The target is a ThiS family protein: MAKLRLLKTGHGDLCLAEWDKDRPETITDAAAAFAEHFTPGRLAFRLDGPGQTRPIRAFDATAPEILLVPAIQGG

The starting antibody Fv, numbered sequentially along each chain: VH: EVQLQQSGAELVKPGASVKLSCTSSGFSFADYFYQWVKQRPEEGLEWIGRIYPGDGYLKYDPKFQGKATITVDTSSNTAYLQLNSLTSEDTALYYCTRLEVLTVRLKEYWGQGTLVTVSA VL: DIQMTQSPASLSASVGETVTITCRASGNVGYYVSWFQQKQGKSPQLLVYSASRLADGVPSRFSGSGSGTQYSLKINSLQPEDFGTYYCQHTGRGPDTFGGGTKLEIK

Nothing here was measured: all structures and effects on binding are computed.

What happens when heavy-chain p.Tyr52Trp enlarges a CDR-H2 ring that rests against the target's Lys21 and Ala61?

Prediction: The substitution is expected to reduce affinity. Tryptophan keeps Ala61 but loses Lys21, and heavy-chain Asp55 stops packing against Lys21 and Thr62. The larger ring probably unsettles its neighbors, and the starting sequence remains the working design.

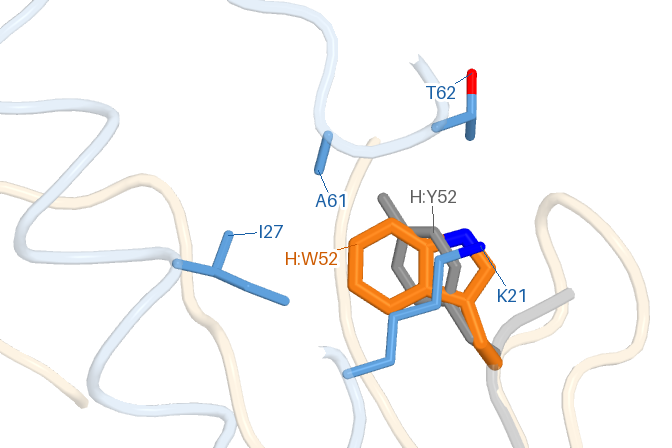
Heavy-chain p.Tyr52Trp near target Lys21, Ala61 and Thr62, with the old side chain gray, the new one orange and target residues blue. Dashes in these pictures mark polar contacts in a single prediction; the discussion ignores those that don't recur across predictions.

Light-chain Gly92, in CDR-L3, hydrogen-bonds through its backbone to the target's Arg23. How does p.Gly92Asp fare?

Prediction: This is computed to be favorable and enters the working design. Aspartate forms a salt bridge with Arg23, while the target's Asp22 gains a salt bridge with heavy-chain Lys59 and a backbone hydrogen bond with light-chain Arg93. Complementary charge likely helps seat this target loop.

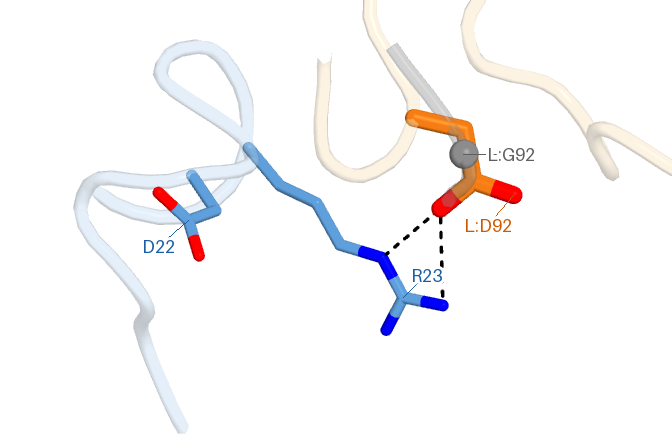
Light-chain p.Gly92Asp beside target Asp22 and Arg23.

What if heavy-chain p.Leu106Ile, at a CDR-H3 contact with the target's Glu25, accompanies light-chain p.Asp92Gly, at the bridge to Arg23?

Prediction: The pair is expected to reduce affinity sharply. Isoleucine adds contact with Thr28, but the salt bridge disappears, as do the backbone-to-backbone bonds from light-chain Arg93 to Asp22 and heavy-chain Val101 to Thr28. The reversion plausibly contributes, though isoleucine's share is unknown.

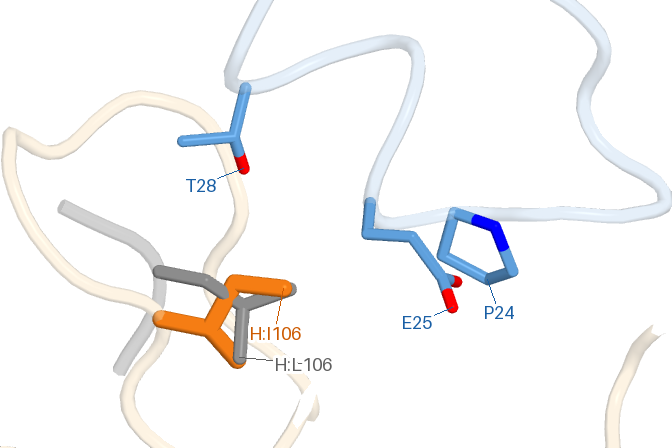
Heavy-chain p.Leu106Ile near target Pro24, Glu25 and Thr28.

Heavy-chain Asp55 pairs with the target's Lys21 and touches Thr62, while heavy-chain Val101 lies against Pro24 and Ile27 and hydrogen-bonds to Thr28 through its backbone. What do p.Asp55Tyr and p.Val101Thr do together?

Prediction: They are computed to be strongly unfavorable, and no reliable binding arrangement emerges. Removing a charge partner or putting a hydroxyl against a nonpolar patch could each be responsible.

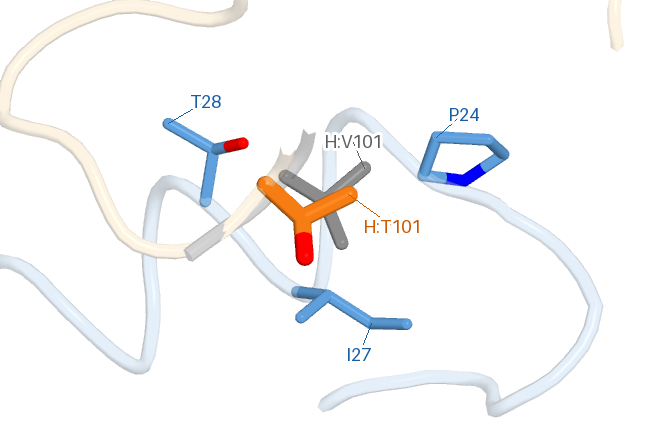
Heavy-chain p.Val101Thr with target Pro24, Ile27 and Thr28.

Light-chain Ser50, in CDR-L2, only grazes the target's Glu25. What follows from p.Ser50Asp combined with light-chain p.Asp92Gly, again at the Arg23 bridge?

Prediction: Affinity is expected to fall steeply. Asp50 sits close to the target's acidic Glu25 and Asp29, and light-chain Arg93 loses its hold on Asp22 and Arg23. Repulsion probably compounds the loss of the salt bridge.

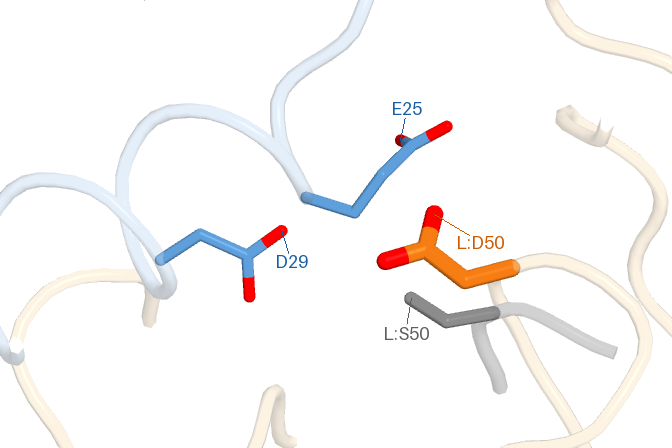
Light-chain p.Ser50Asp near target Glu25 and Asp29.

How does CDR-H3 respond to heavy-chain p.Glu100Ser, at a faint contact with the target's Thr28, plus p.Val101His, at the contact with Pro24, Ile27 and Thr28?

Prediction: The variant is computed to be highly unfavorable, with its placement on the target uncertain. Histidine may be too large and polar for valine's niche, although the serine could also matter.

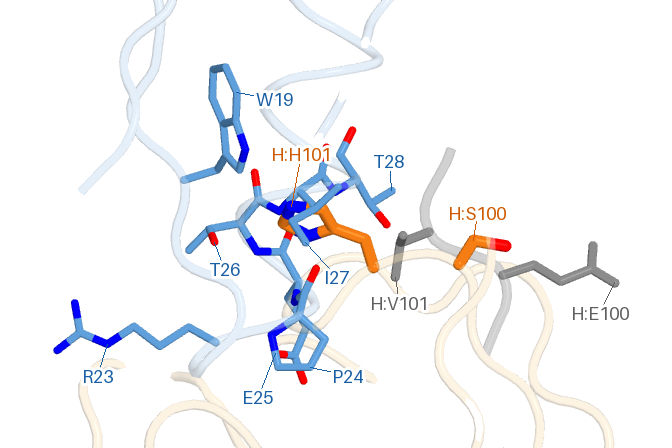
Heavy-chain p.Val101His and p.Glu100Ser laid onto the earlier design's pose, near target Pro24, Ile27 and Thr28.

Heavy-chain Leu106 leans on the target's Glu25, and light-chain Thr91 hydrogen-bonds to it. What comes of heavy-chain p.Leu106Phe with light-chain p.Thr91Phe?

Prediction: Together they are expected to reduce affinity. Phe106 adds contact with Pro24, but Phe91 only brushes the target, and light-chain Arg93 lets go of Asp22. The extra packing apparently cannot offset the lost hydrogen bonds.

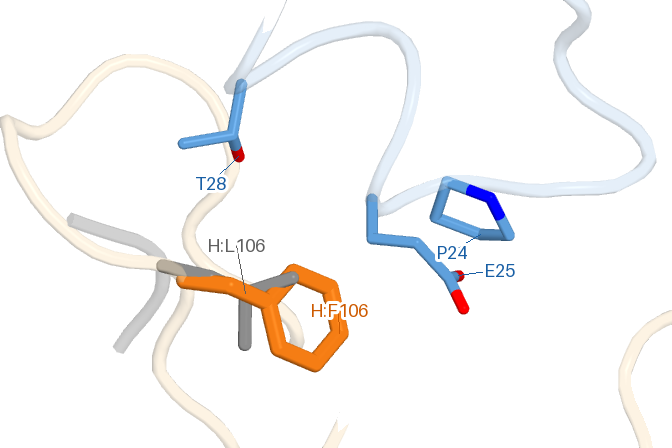
Heavy-chain p.Leu106Phe near target Pro24, Glu25 and Thr28.

Heavy-chain Leu102 touches the target's Phe59, and light-chain Tyr32, in CDR-L1, covers Arg23, Glu25 and Thr26. What is the effect of heavy-chain p.Leu102Thr with light-chain p.Tyr32Phe?

Prediction: The combination is expected to enhance affinity, and both substitutions join the working design. Each keeps its predecessor's contacts, while heavy-chain Val104 now meets the target's Ala32 and light-chain Tyr31 hydrogen-bonds to Asp29. The smaller side chains may let the loops settle against the helix, but neither can be credited alone.

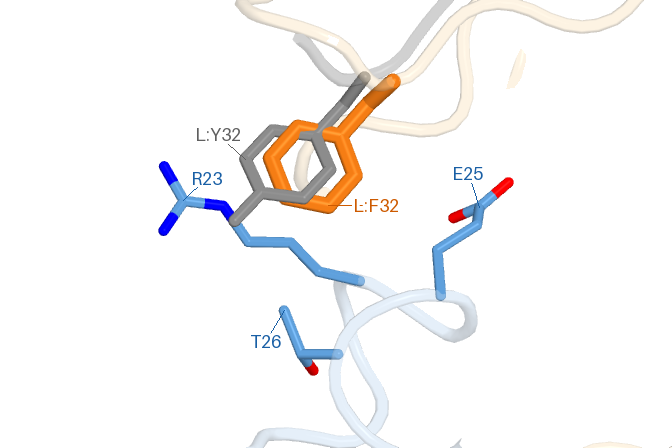
Light-chain p.Tyr32Phe against target Arg23, Glu25 and Thr26.

Heavy-chain Phe33, in CDR-H1, spans the target's Lys21, Pro24 and Ile27, whereas heavy-chain Gly54 hardly reaches Thr62. How do p.Phe33Ile and p.Gly54Met fare?

Prediction: This variant is computed to be unfavorable. Methionine packs against Thr62, but isoleucine retains only Pro24. Heavy-chain Tyr57 also loses its bond to the Lys21 backbone, and Val101 slips off Pro24. The broad ring may help organize this patch.

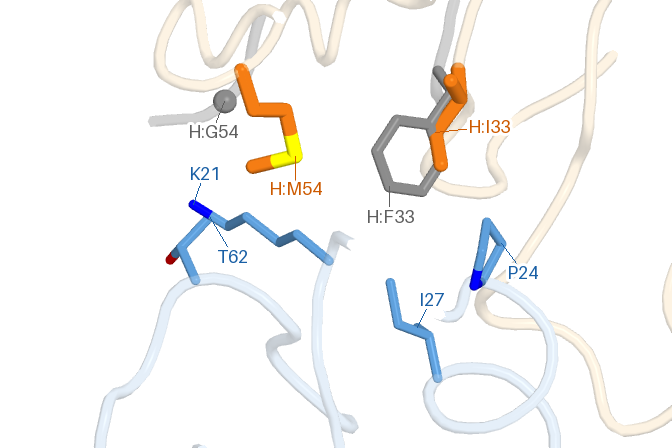
Heavy-chain p.Phe33Ile and p.Gly54Met with target Lys21, Pro24, Ile27 and Thr62.

What about heavy-chain p.Arg50Trp, at a contact with the target's Pro24, alongside light-chain p.Phe32Ala, at the ring covering Arg23, Glu25 and Thr26?

Prediction: A large loss of affinity is expected, and the complex cannot be modelled with confidence. Tryptophan may crowd one spot while alanine leaves a gap at another.

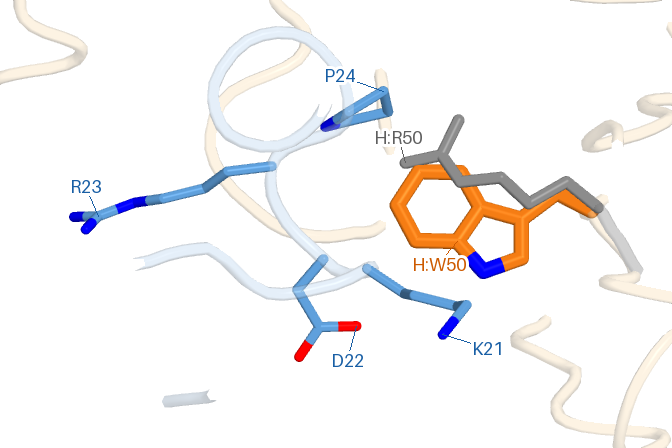
Heavy-chain p.Arg50Trp laid onto the earlier design's pose, beside target Lys21 through Pro24.

Heavy-chain Tyr52 touches the target's Lys21, and heavy-chain Tyr57 packs against and hydrogen-bonds to both Lys21 and Asp22. What results from p.Tyr52Ile with p.Tyr57Glu?

Prediction: The change is computed to be very unfavorable, leaving no trustworthy pose. Both rings are gone, and glutamate would plausibly repel Asp22.

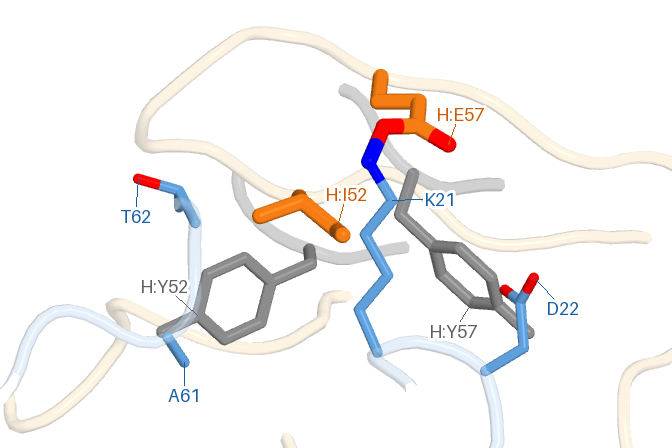
Heavy-chain p.Tyr57Glu and p.Tyr52Ile near target Lys21, Asp22, Ala61 and Thr62.

Heavy-chain Asp55 bridges to the target's Lys21 and touches Thr62, while light-chain Asp92 now only skims Asp22 and Arg23. What if heavy-chain p.Asp55Ser and light-chain p.Asp92Asn neutralize both?

Prediction: Affinity is expected to drop substantially. Serine hydrogen-bonds to Thr62 and asparagine to Arg23, but the Lys21 bridge vanishes and heavy-chain Phe33 shifts from Lys21 and Pro24 to Ala61. The charges may help hold the binder in register.

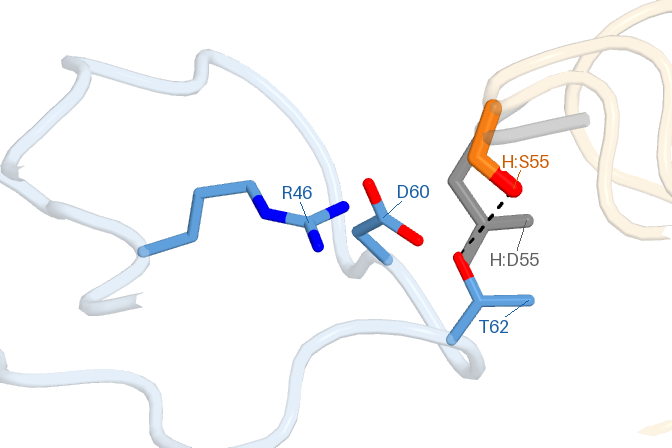
Heavy-chain p.Asp55Ser near target Arg46, Asp60 and Thr62, with the old binder laid onto the new pose.

What does light-chain p.Thr91Phe do by itself, at the hydrogen bond to the target's Glu25?

Prediction: It is computed to be strongly unfavorable. The ring contacts Glu25 but cannot replace the hydroxyl's bond, and light-chain Arg93 loses Asp22 and Arg23. This suggests that Phe91 also burdened the earlier pairing with Phe106.

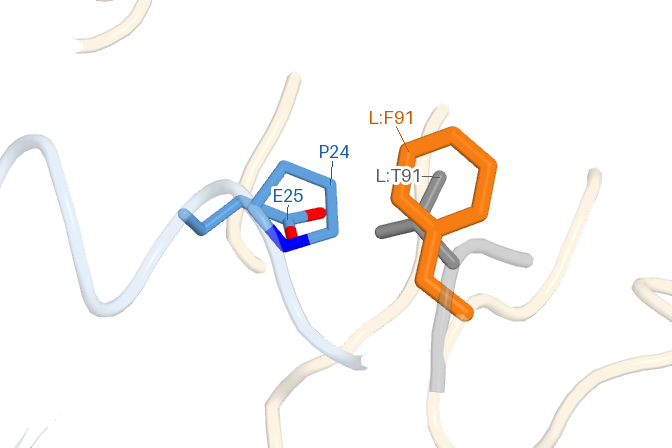
Light-chain p.Thr91Phe beside target Pro24 and Glu25.

How does heavy-chain p.Asp55Ser, at the contact with the target's Lys21 and Thr62, combine with heavy-chain p.Thr102Ile, next to Phe59?

Prediction: The pair is expected to reduce affinity greatly, and no dependable pose is found. Losing the Lys21 salt bridge is a plausible cause, consistent with the other Asp55 variants, though none isolates it.

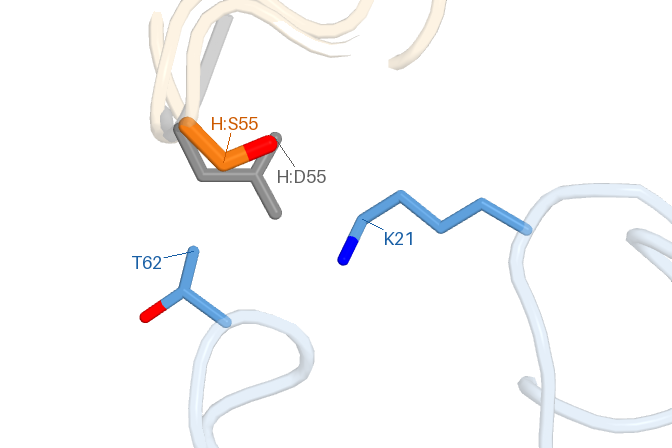
Heavy-chain p.Asp55Ser laid onto the earlier design's pose, near target Lys21 and Thr62.

Heavy-chain Tyr32 has no consistent target contact, and heavy-chain Val104 rests on the target's Ala32. What happens with p.Tyr32Ala and p.Val104Pro?

Prediction: These substitutions are expected to enhance affinity, and both are kept. Proline preserves valine's contact, and the new alanine still has no steady partner. The contacts do not explain the gain, though proline might stiffen CDR-H3.

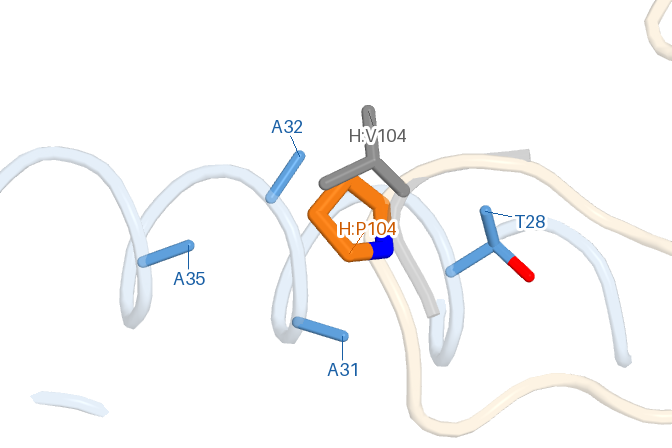
Heavy-chain p.Val104Pro near target Thr28, Ala31, Ala32 and Ala35.

That variant is the best overall, with a confidently modelled interface and predicted affinity far above the start. It carries heavy-chain p.Tyr32Ala, p.Leu102Thr and p.Val104Pro, plus light-chain p.Tyr32Phe and p.Gly92Asp.

Its sequence is: VH: EVQLQQSGAELVKPGASVKLSCTSSGFSFADAFYQWVKQRPEEGLEWIGRIYPGDGYLKYDPKFQGKATITVDTSSNTAYLQLNSLTSEDTALYYCTRLEVTTPRLKEYWGQGTLVTVSA VL: DIQMTQSPASLSASVGETVTITCRASGNVGYFVSWFQQKQGKSPQLLVYSASRLADGVPSRFSGSGSGTQYSLKINSLQPEDFGTYYCQHTDRGPDTFGGGTKLEIK

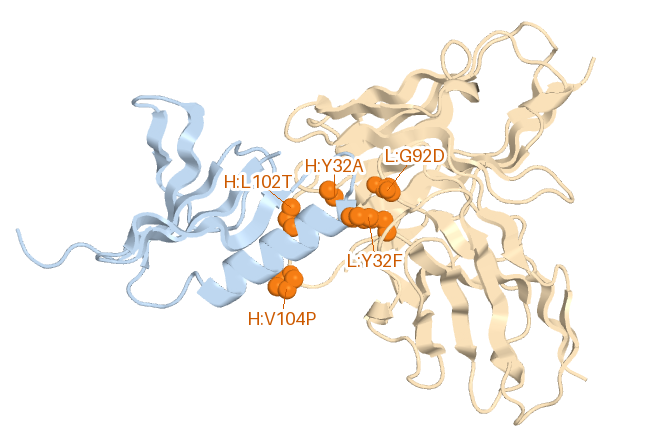
The final complex, with the target pale blue, the binder pale orange and side chains that differ from the start as orange spheres.

The predictions favor a binder that grips the target's Lys21–Arg23 loop and the helix after it. At the loop, they favor heavy-chain Asp55 opposite Lys21, Lys59 opposite Asp22, tyrosines at 52 and 57, and Arg50 bonding to the target's backbone. Light-chain aspartate is preferred to glycine at 92, although its salt bridge does not persist.

On the helix, the target's Pro24 and Ile27 suit nonpolar partners such as heavy-chain Phe33 and Val101, whose backbone also bonds to Thr28. Glu25 and Asp29 suit hydroxyls, from light-chain Thr91 and Tyr31 respectively, with a ring at light-chain 32 alongside. Compact heavy-chain Thr102 and Pro104 cover the target's Phe59 and Ala32.

The clearest things to avoid are tryptophan at heavy-chain 52 and phenylalanine at light-chain 91, each computed to be unfavorable alone. Paired substitutions also argue, less directly, against neutralizing heavy-chain Asp55, making heavy-chain 101 polar, or placing acids near the target's Asp22, Glu25 and Asp29.